Client: The target is a cytokinin riboside 5'-monophosphate phosphoribohydrolase from Alphaproteobacteria: MDIKSLTIYCSSSNILDKKYYKLAREIGVFLSNQRITIIYGGGKVGLMGEISRSAIETGGKVIGVIPEFLNSKEIINYEISETIIVKDMSERKKKMYQLGDAFLILPGGSGTIEEATEIISWKLLNIHRKNIIIFNYCNFWDSLIKMYDEVKDENFANKNLQNICMNVETLKQFKILFQNEQN

The starting binder is a nanobody: QVQLVESGGGLAQAGGSLRLSCAASGRTFELYTMAWFRQPPGKEREFVAAGSASGDKTYYADSVKGRFTISRDNAKNTVYLQMNSLKPEDTAVYYCAARNSVVTKKPKSWDYWGQGTQVTVSS

Folding the sequences together gives this model.
């Protein structure tokens, strides 16, 4: 996959198992070394904060998108390359979608689920053709993936749903997606 | 897109062993969840075993648990089914399957299939 930017949807929680923060740091380092611009929600805590911080520390470019009502010193990460302020949550989601050449879904809560299902739905409707990567780390997304299998199996969607996303389980597998020249 | 070719089938005595191989063509073998299904004579295709793409989880049908072992070799783009303590009811055509998703026991949810290899277990 040869892309210039990646939009990342992930948790803002600071109380997760340490393995999730380790993964977030490693992703931030890797993407920065690939010279891929990170597009994210602009916050300084949780997995968001860990990815953005590790990317900046590695010399990478990070763009945050924050709605006006969250425009505060307690929320905004001022250490990133650029912060884009938008009017509301709808504009934030649209802007993050527009800026990313592809999408990465890391572990997260209801907001991450909403963002993931929205870009999957848009791809099913042919609004975009961008790659969607589900990072199913430690089987975190098993239930979501299985729910989409049920949707397809019960004829609430067509067969194309099964190929709409690219699933990875490990950092090694994630890195394989960015390798060139071998097939 | 991946092509799957099974081998290693044949005739075995009850209590014996066989090892099935499934060779995959394609650069991205490491991303695929791999499974074995079987179709006994006159019956529908049924789940046998699966391994996650990372190799950290394996799944088995109750009828083969403890007797069969799924494994993979990413360097050779190959998945294996070691079948020990074979029983006549293990007689079937064995199919290799692949998908870039989680494990499921539903045959219709698998994207790529091999042509199958016959296993016959005599008493």
């Amino acid at each position: 996959m040869d892309i210039k930017s990646l939009t990342i949807y992930c948790s803002s929680s600071n109380i997760l198992d340490k393995k999730y923060y380790k993964l977030a740091r490693e992703i931030g380092v890797f993407l920065s070394n690939q010279r891929i611009t990170i597009i994210y929600g602009g916050g300084k805590v949780g997995l968001m904060g860990e990815i953005s911080r590790s990317a900046i520390e590695t010399g990478g470019k990070v763009i945050g998108v924050i709605p006006e009502f969250l425009n505060s010193k307690e929320i905004i990460n001022y250490e990133i390359s650029e912060t884009i302020i938008v009017k509301d949550m709808s504009e934030r989601k649209k802007k993050m979608y527009q800026l990313g050449d592809a999408f990465l879904i890391l572990p997260g809560g209801s907001g991450t689920i909403e963002e993931a299902t929205e870009i999957i739905s848009w791809k099913l409707l042919n609004i975009h053709r961008k790659n969607i990567i589900i990072f199913n780390y430690c089987n975190f997304w098993d239930s979501l993936i299985k729910m989409y299998d049920e949707v397809k199996d019960e004829n609430f969607a067509n067969k194309n749903l099964q190929n709409i996303c690219m699933n990875v389980e490990t950092l090694k597998q994630f890195k394989i997606l960015f390798q060139n020249e071998q097939n | 897109q991946v092509q799957l070719v099974e081998s290693g089938g044949g005739l075995a005595q009850a209590g014996g062993s066989l090892r099935l191989s499934c060779a995959a063509s394609g650069r991205t073998f490491e991303l695929y969840t791999m499974a074995w299904f079987r179709q006994p004579p006159g019956k529908e295709r049924e789940f046998v075993a699966a391994g996650s793409a990372s190799g950290d989880k394996t799944y088995y049908a109750d009828s083969v648990k403890g007797r069969f072992t799924i494994s993979r070799d990413n360097a050779k783009n190959t998945v294996y089914l070691q079948m020990n303590s074979l029983k006549p009811e293990d007689t079937a055509v064995y199919y290799c399957a692949a998908r870039n998703s989680v494990v499921t026991k539903k045959p219709k949810s698998w994207d790529y299939w091999g042509q199958g290899t016959q296993v016959t277990v005599s008493s």

Where do they meet?

Consultant: The site includes a helical stretch of the target bearing D142, I145, K146, D149 and D153, then Q162, N167 and E169, and a helix bearing Q173 and I176. Numbering is sequential along each chain, not an antibody scheme, so positions up to 123 here are the binder's and higher ones the target's. All structures and binding effects are computed, and only experiments could confirm them.

Client: The first round is K57E/R99S. In CDR2, K57 hydrogen-bonds to target N139, and in CDR3, R99 forms a salt bridge with D149. What happens?

Consultant: The pair scores far below the start, with no reliable docking. Losing positive charge beside an acidic surface is a plausible cause, though the swaps cannot be separated.

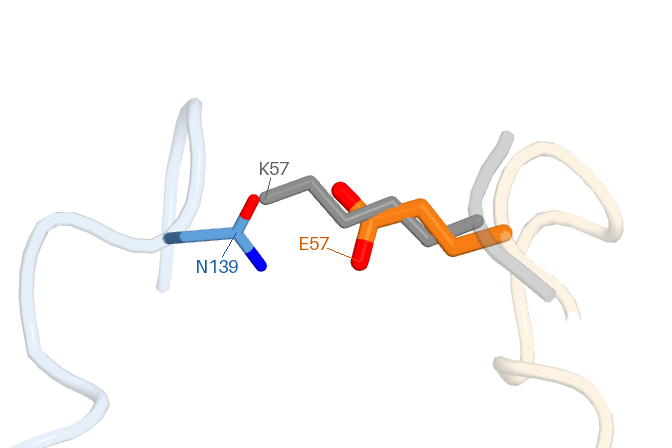
K57E near target N139, with the old side chain gray, the new one orange and target residues blue. Here and below, any dashes link polar atoms that lie close in one sampled model; the description keeps to bonds found in a majority of the models.

Client: What about S52D/S54D in CDR2? S52 grazes target E169, while S54 packs and hydrogen-bonds there.

Consultant: This is a much poorer predicted binder, and its placement is uncertain. The added carboxylates probably repel E169, already close to the binder's D56.

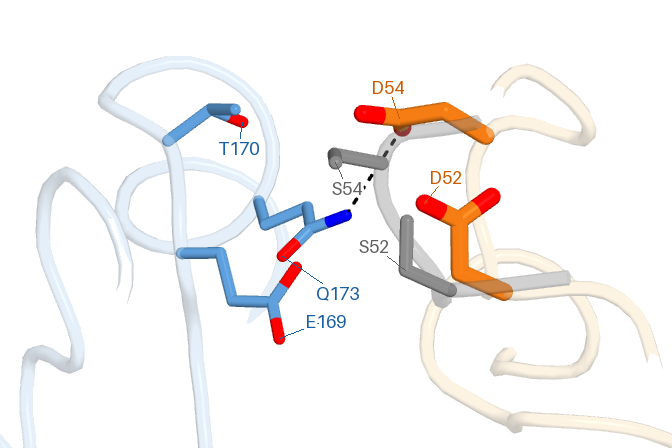
S52D/S54D with target E169, T170 and Q173.

Client: And E30D in CDR1? E30 lies against target I176, its backbone bonded to Q173.

Consultant: It is predicted to impair binding. D30 keeps those contacts, but backbone bonds from A53 to Q173 and N100 to N167 disappear, while others form around Q162. The shorter side chain may shift how the binder sits.

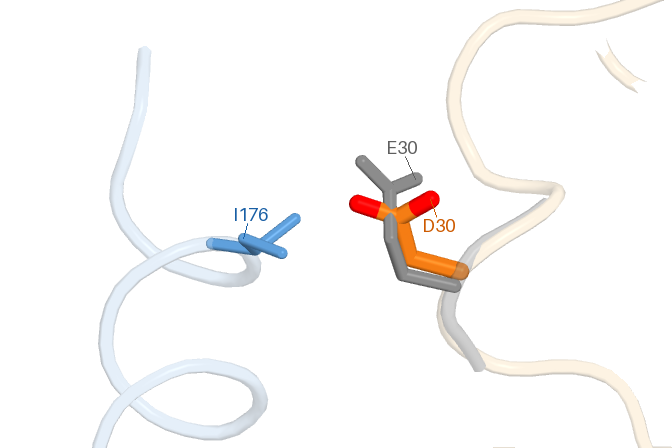
E30D beside target I176.

Client: Next is A53G/V102I. The backbone of A53 in CDR2 bonds to target Q173, and V102 in CDR3 rests on D142, I145 and K146.

Consultant: That is a better predicted binder and becomes the incumbent, the design to beat. I102 packs against I145 and K146, and L31 gains target L177, although G53 only brushes Q173 and S54 loses its bonds to E169. Isoleucine may fill the helix surface better, but glycine could also contribute.

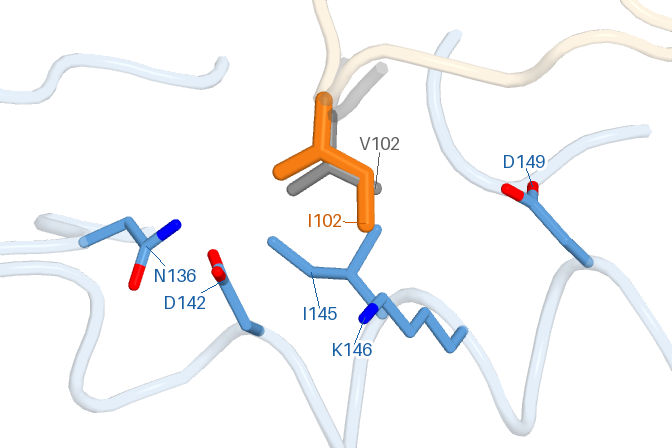
V102I among target D142, I145 and K146.

Client: How does E30D/L31S/S54N/D111N fare? E30 now also pairs with target K172, L31 packs against Q173 and L177, S54 skims E169, and D111 in CDR3 hydrogen-bonds to Q162.

Consultant: It scores far below the incumbent, without a dependable pose. E30D is unfavorable alone, and trading leucine for serine may cost hydrophobic packing, but the blame cannot be divided.

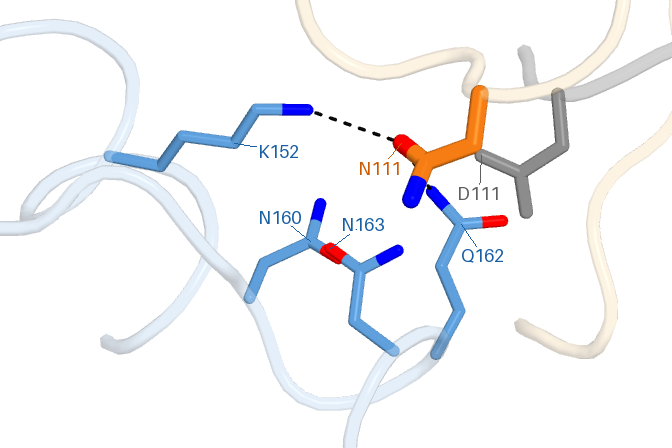
D111N near target N160, Q162 and N163.

Client: Then K57N/R99W? K57 now reaches target E169 as well as N139, and R99 still pairs with D149.

Consultant: The combination is predicted to impair binding. N57 hardly reaches N139, and W99 leans on Q162. Both salt bridges are gone, which suggests that neutral side chains cannot replace them.

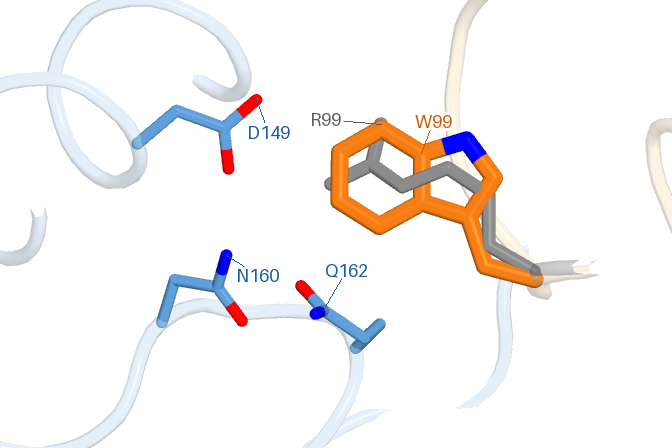
R99W with target D149, N160 and Q162.

Client: What of S109L? This CDR3 serine bonds to target Q162 through its backbone.

Consultant: It scores above the incumbent and takes its place. L109 keeps that bond and packs against D149, K152 and D153, while N100 regains its backbone bond to N167. Even charged residues have carbon stems, and leucine's extra reach probably lets it cover them.

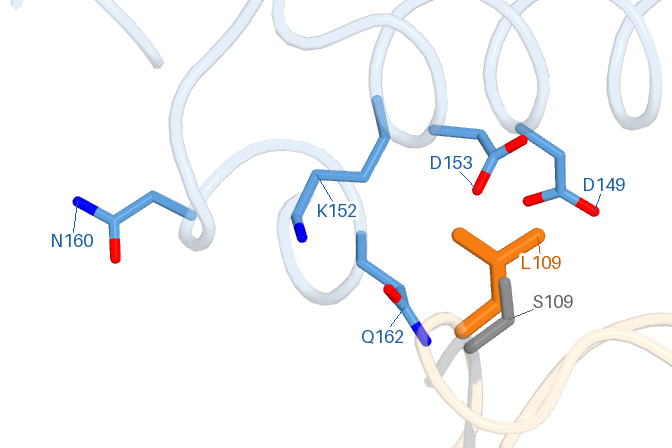
S109L with target D149, K152, D153 and Q162.

Client: Now S101N/L109E. S101 in CDR3 lightly touches target I145 and N167, and L109 has the contacts you just described.

Consultant: Together they make a far poorer predicted binder. N101 packs against I145, while E109 brings negative charge close to D149 and D153. Repulsion is the likely problem, though S101N may share the cost.

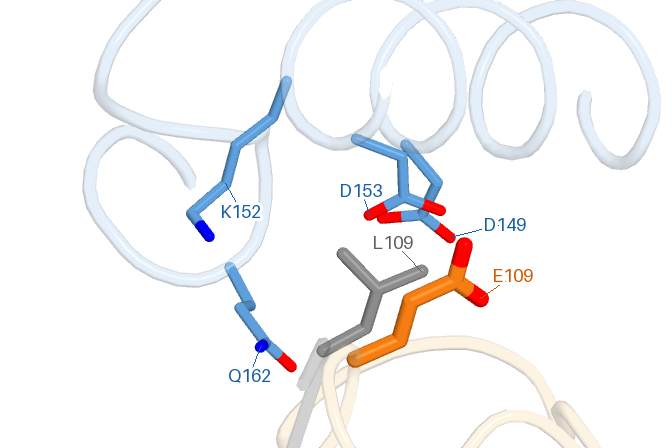
L109E beside target D149, K152 and D153.

Client: And K105P, at a CDR3 position without steady target contact?

Consultant: It scores level with the incumbent, which stays. Proline makes no lasting contact either, and the loop apparently tolerates its rigidity.

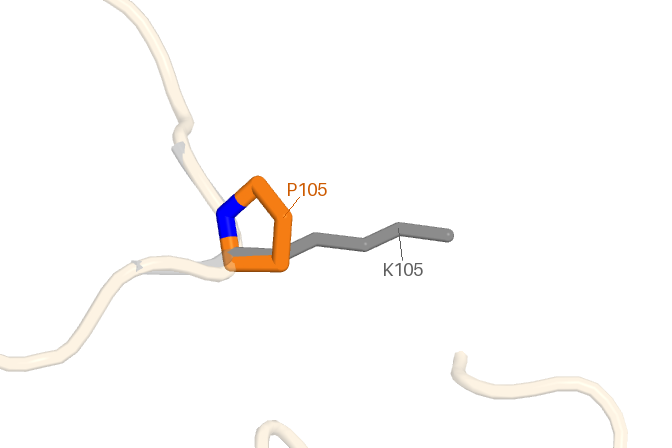
K105P, with no target residue close enough to draw.

Client: What about its neighbor, with K106R? K106 forms salt bridges with target E150 and D153 and packs against D153.

Consultant: Predicted binding is essentially unchanged, so lysine stays. Arginine makes the same contacts, suggesting that either positive side chain serves.

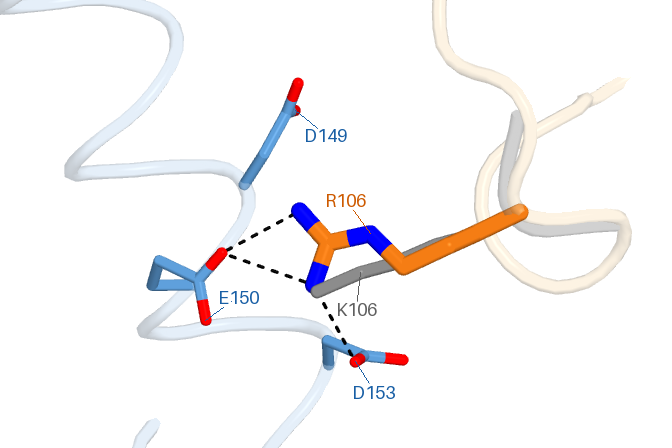
K106R near target D149, E150 and D153.

Client: Take S52Y/S54N/I102W/L109Q. Both serines skim target E169, I102 sits on D142, I145 and K146, and L109 covers D149, K152 and D153.

Consultant: This set is predicted to impair binding severely, and no convincing complex emerges. Tyrosine and tryptophan may be too bulky here, but neither is tested alone.

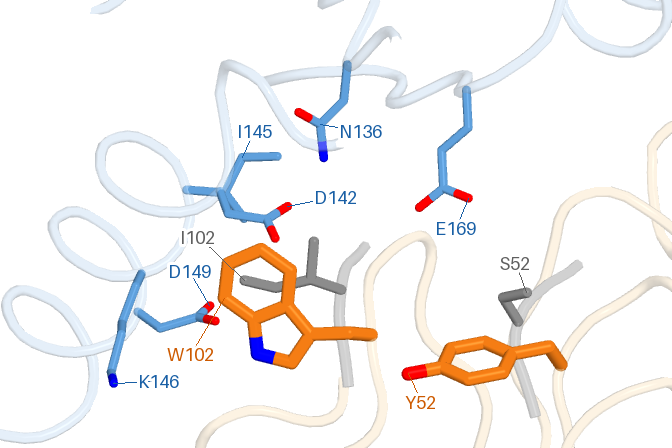
I102W and S52Y with target D142, I145, K146 and E169.

Client: And L109Q alone, replacing the leucine on that same patch?

Consultant: It scores about even with the incumbent, and leucine stays. Q109 packs against target D149 and D153 and hydrogen-bonds to D153, while K108 loses hydrogen bonds. A neutral side chain of similar reach seems enough, so the previous round's drop probably involves the other swaps.

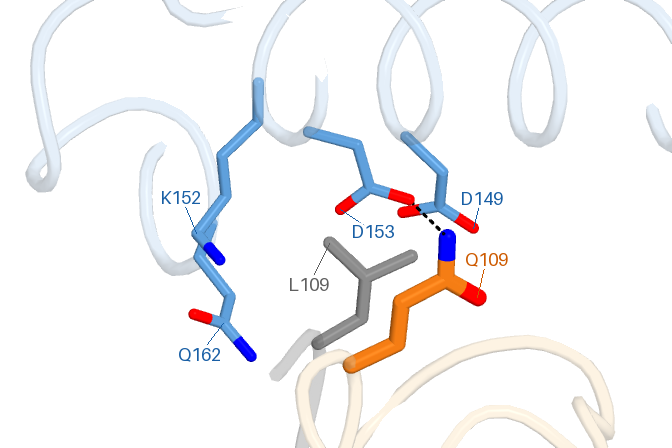
L109Q with target D149, K152, D153 and Q162.

Client: Next comes F29I/M34V/K57R/V103I. K57 engages target N139 and E169, whereas F29 and M34 in CDR1 and V103 in CDR3 have no steady target contacts.

Consultant: These swaps are predicted to improve binding, and all pass into the new incumbent. R57 keeps lysine's partners, packs against N139 and adds a salt bridge to D142. Arginine's broad charged tip may be the reason. The other new residues stay off the target, but could help by shaping the loops.

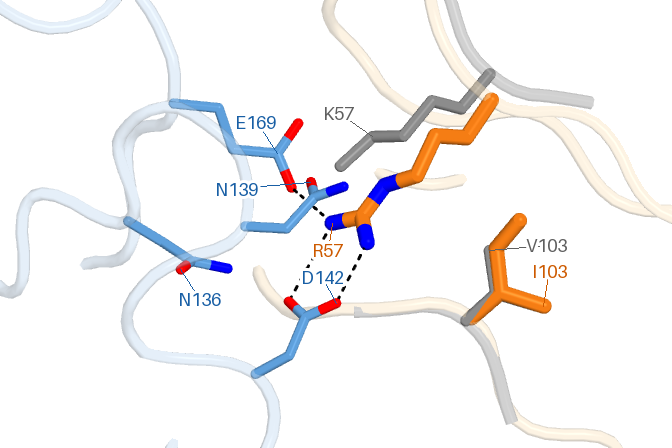
K57R and V103I with target N139, D142 and E169.

Client: How about G26E? This CDR1 glycine has no consistent partner on the target.

Consultant: The variant scores alongside the incumbent and is not kept. E26 finds no steady partner either, so its charge probably has little to act on.

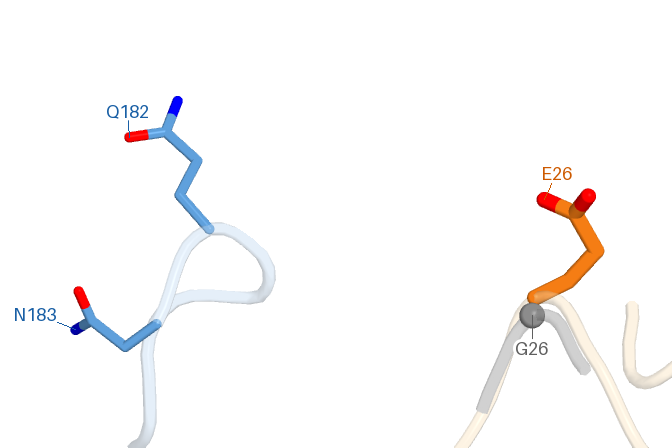
G26E near target Q182 and N183.

Client: Then S101G/I102V/I103P/L109Y? S101 now packs against target Q162, I102 against D142, I145 and K146, and L109 against D149 and K152. I103 makes no lasting contact.

Consultant: The result scores far below the incumbent. G101 only grazes Q162, V102 loses K146, and P103 stays off the target. Y109 hydrogen-bonds to D149 and D153, but K106 and K108 lose some hold on D153. Glycine and proline may unsettle the loop, though no swap is isolated.

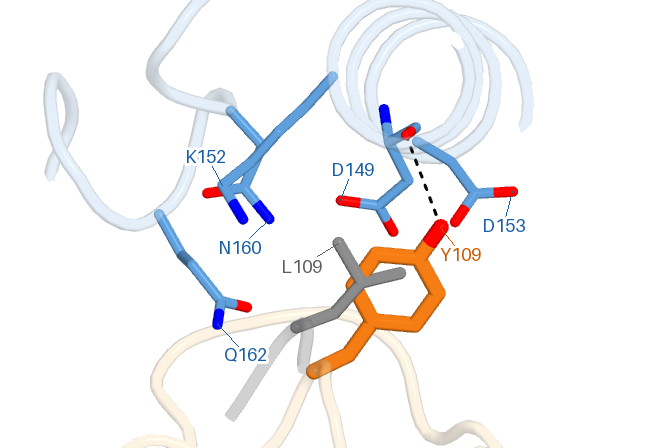
L109Y with target D149, K152, D153 and Q162.

Client: And R99K/L109S? R99 pairs with target D149 and now bonds to Q162, while L109 covers D149 and K152 and bonds to Q162 through its backbone.

Consultant: It is a poorer predicted binder. K99 keeps the salt bridge, but both positions lose Q162. S109 hydrogen-bonds to D153, and K106 loses its bridge there. Lost leucine packing fits the S109L round, though R99K may also matter.

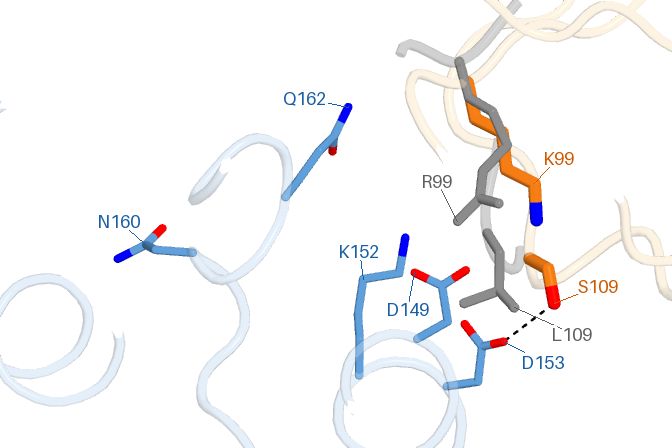
R99K/L109S with target D149, K152, D153 and Q162.

Client: Which design comes out best?

Consultant: The one carrying F29I/M34V/A53G/K57R/V102I/V103I/S109L. It is a far better predicted binder than the start, with a confidently modelled interface.

Its sequence is: QVQLVESGGGLAQAGGSLRLSCAASGRTIELYTVAWFRQPPGKEREFVAAGSGSGDRTYYADSVKGRFTISRDNAKNTVYLQMNSLKPEDTAVYYCAARNSIITKKPKLWDYWGQGTQVTVSS

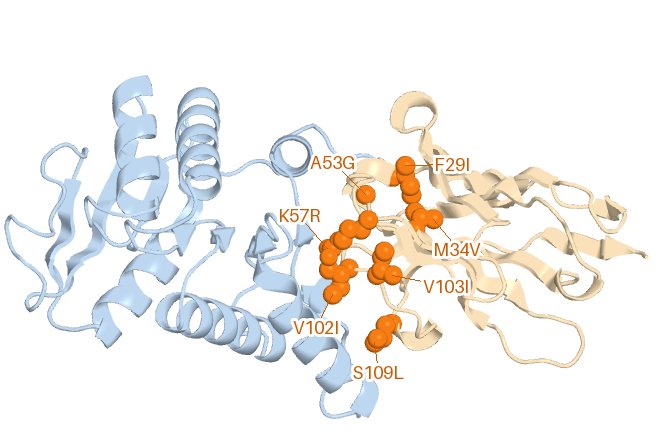
The final complex, with the target pale blue, the binder pale orange and side chains differing from the start as orange spheres.

Client: So what does this target want from a binder?

Consultant: The predictions favor positive side chains facing its acidic residues: R57 toward D142 and E169, R99 toward D149, and lysine or arginine at 106 toward D153, which K108 also engages. They favor moderate bulk along that helix, with isoleucine at 102 over I145 and K146, and leucine or glutamine at 109 near D149. The best design also keeps E30 against K172 and I176, L31 against L177, and N100 and D111 hydrogen-bonded to N167 and Q162, respectively.

They argue against shortening E30. More tentatively, since these swaps come in groups, avoid acids at 52, 54, 57 and 109, loss of charge at 57 or 99, and large aromatics at 52, 102 or 109.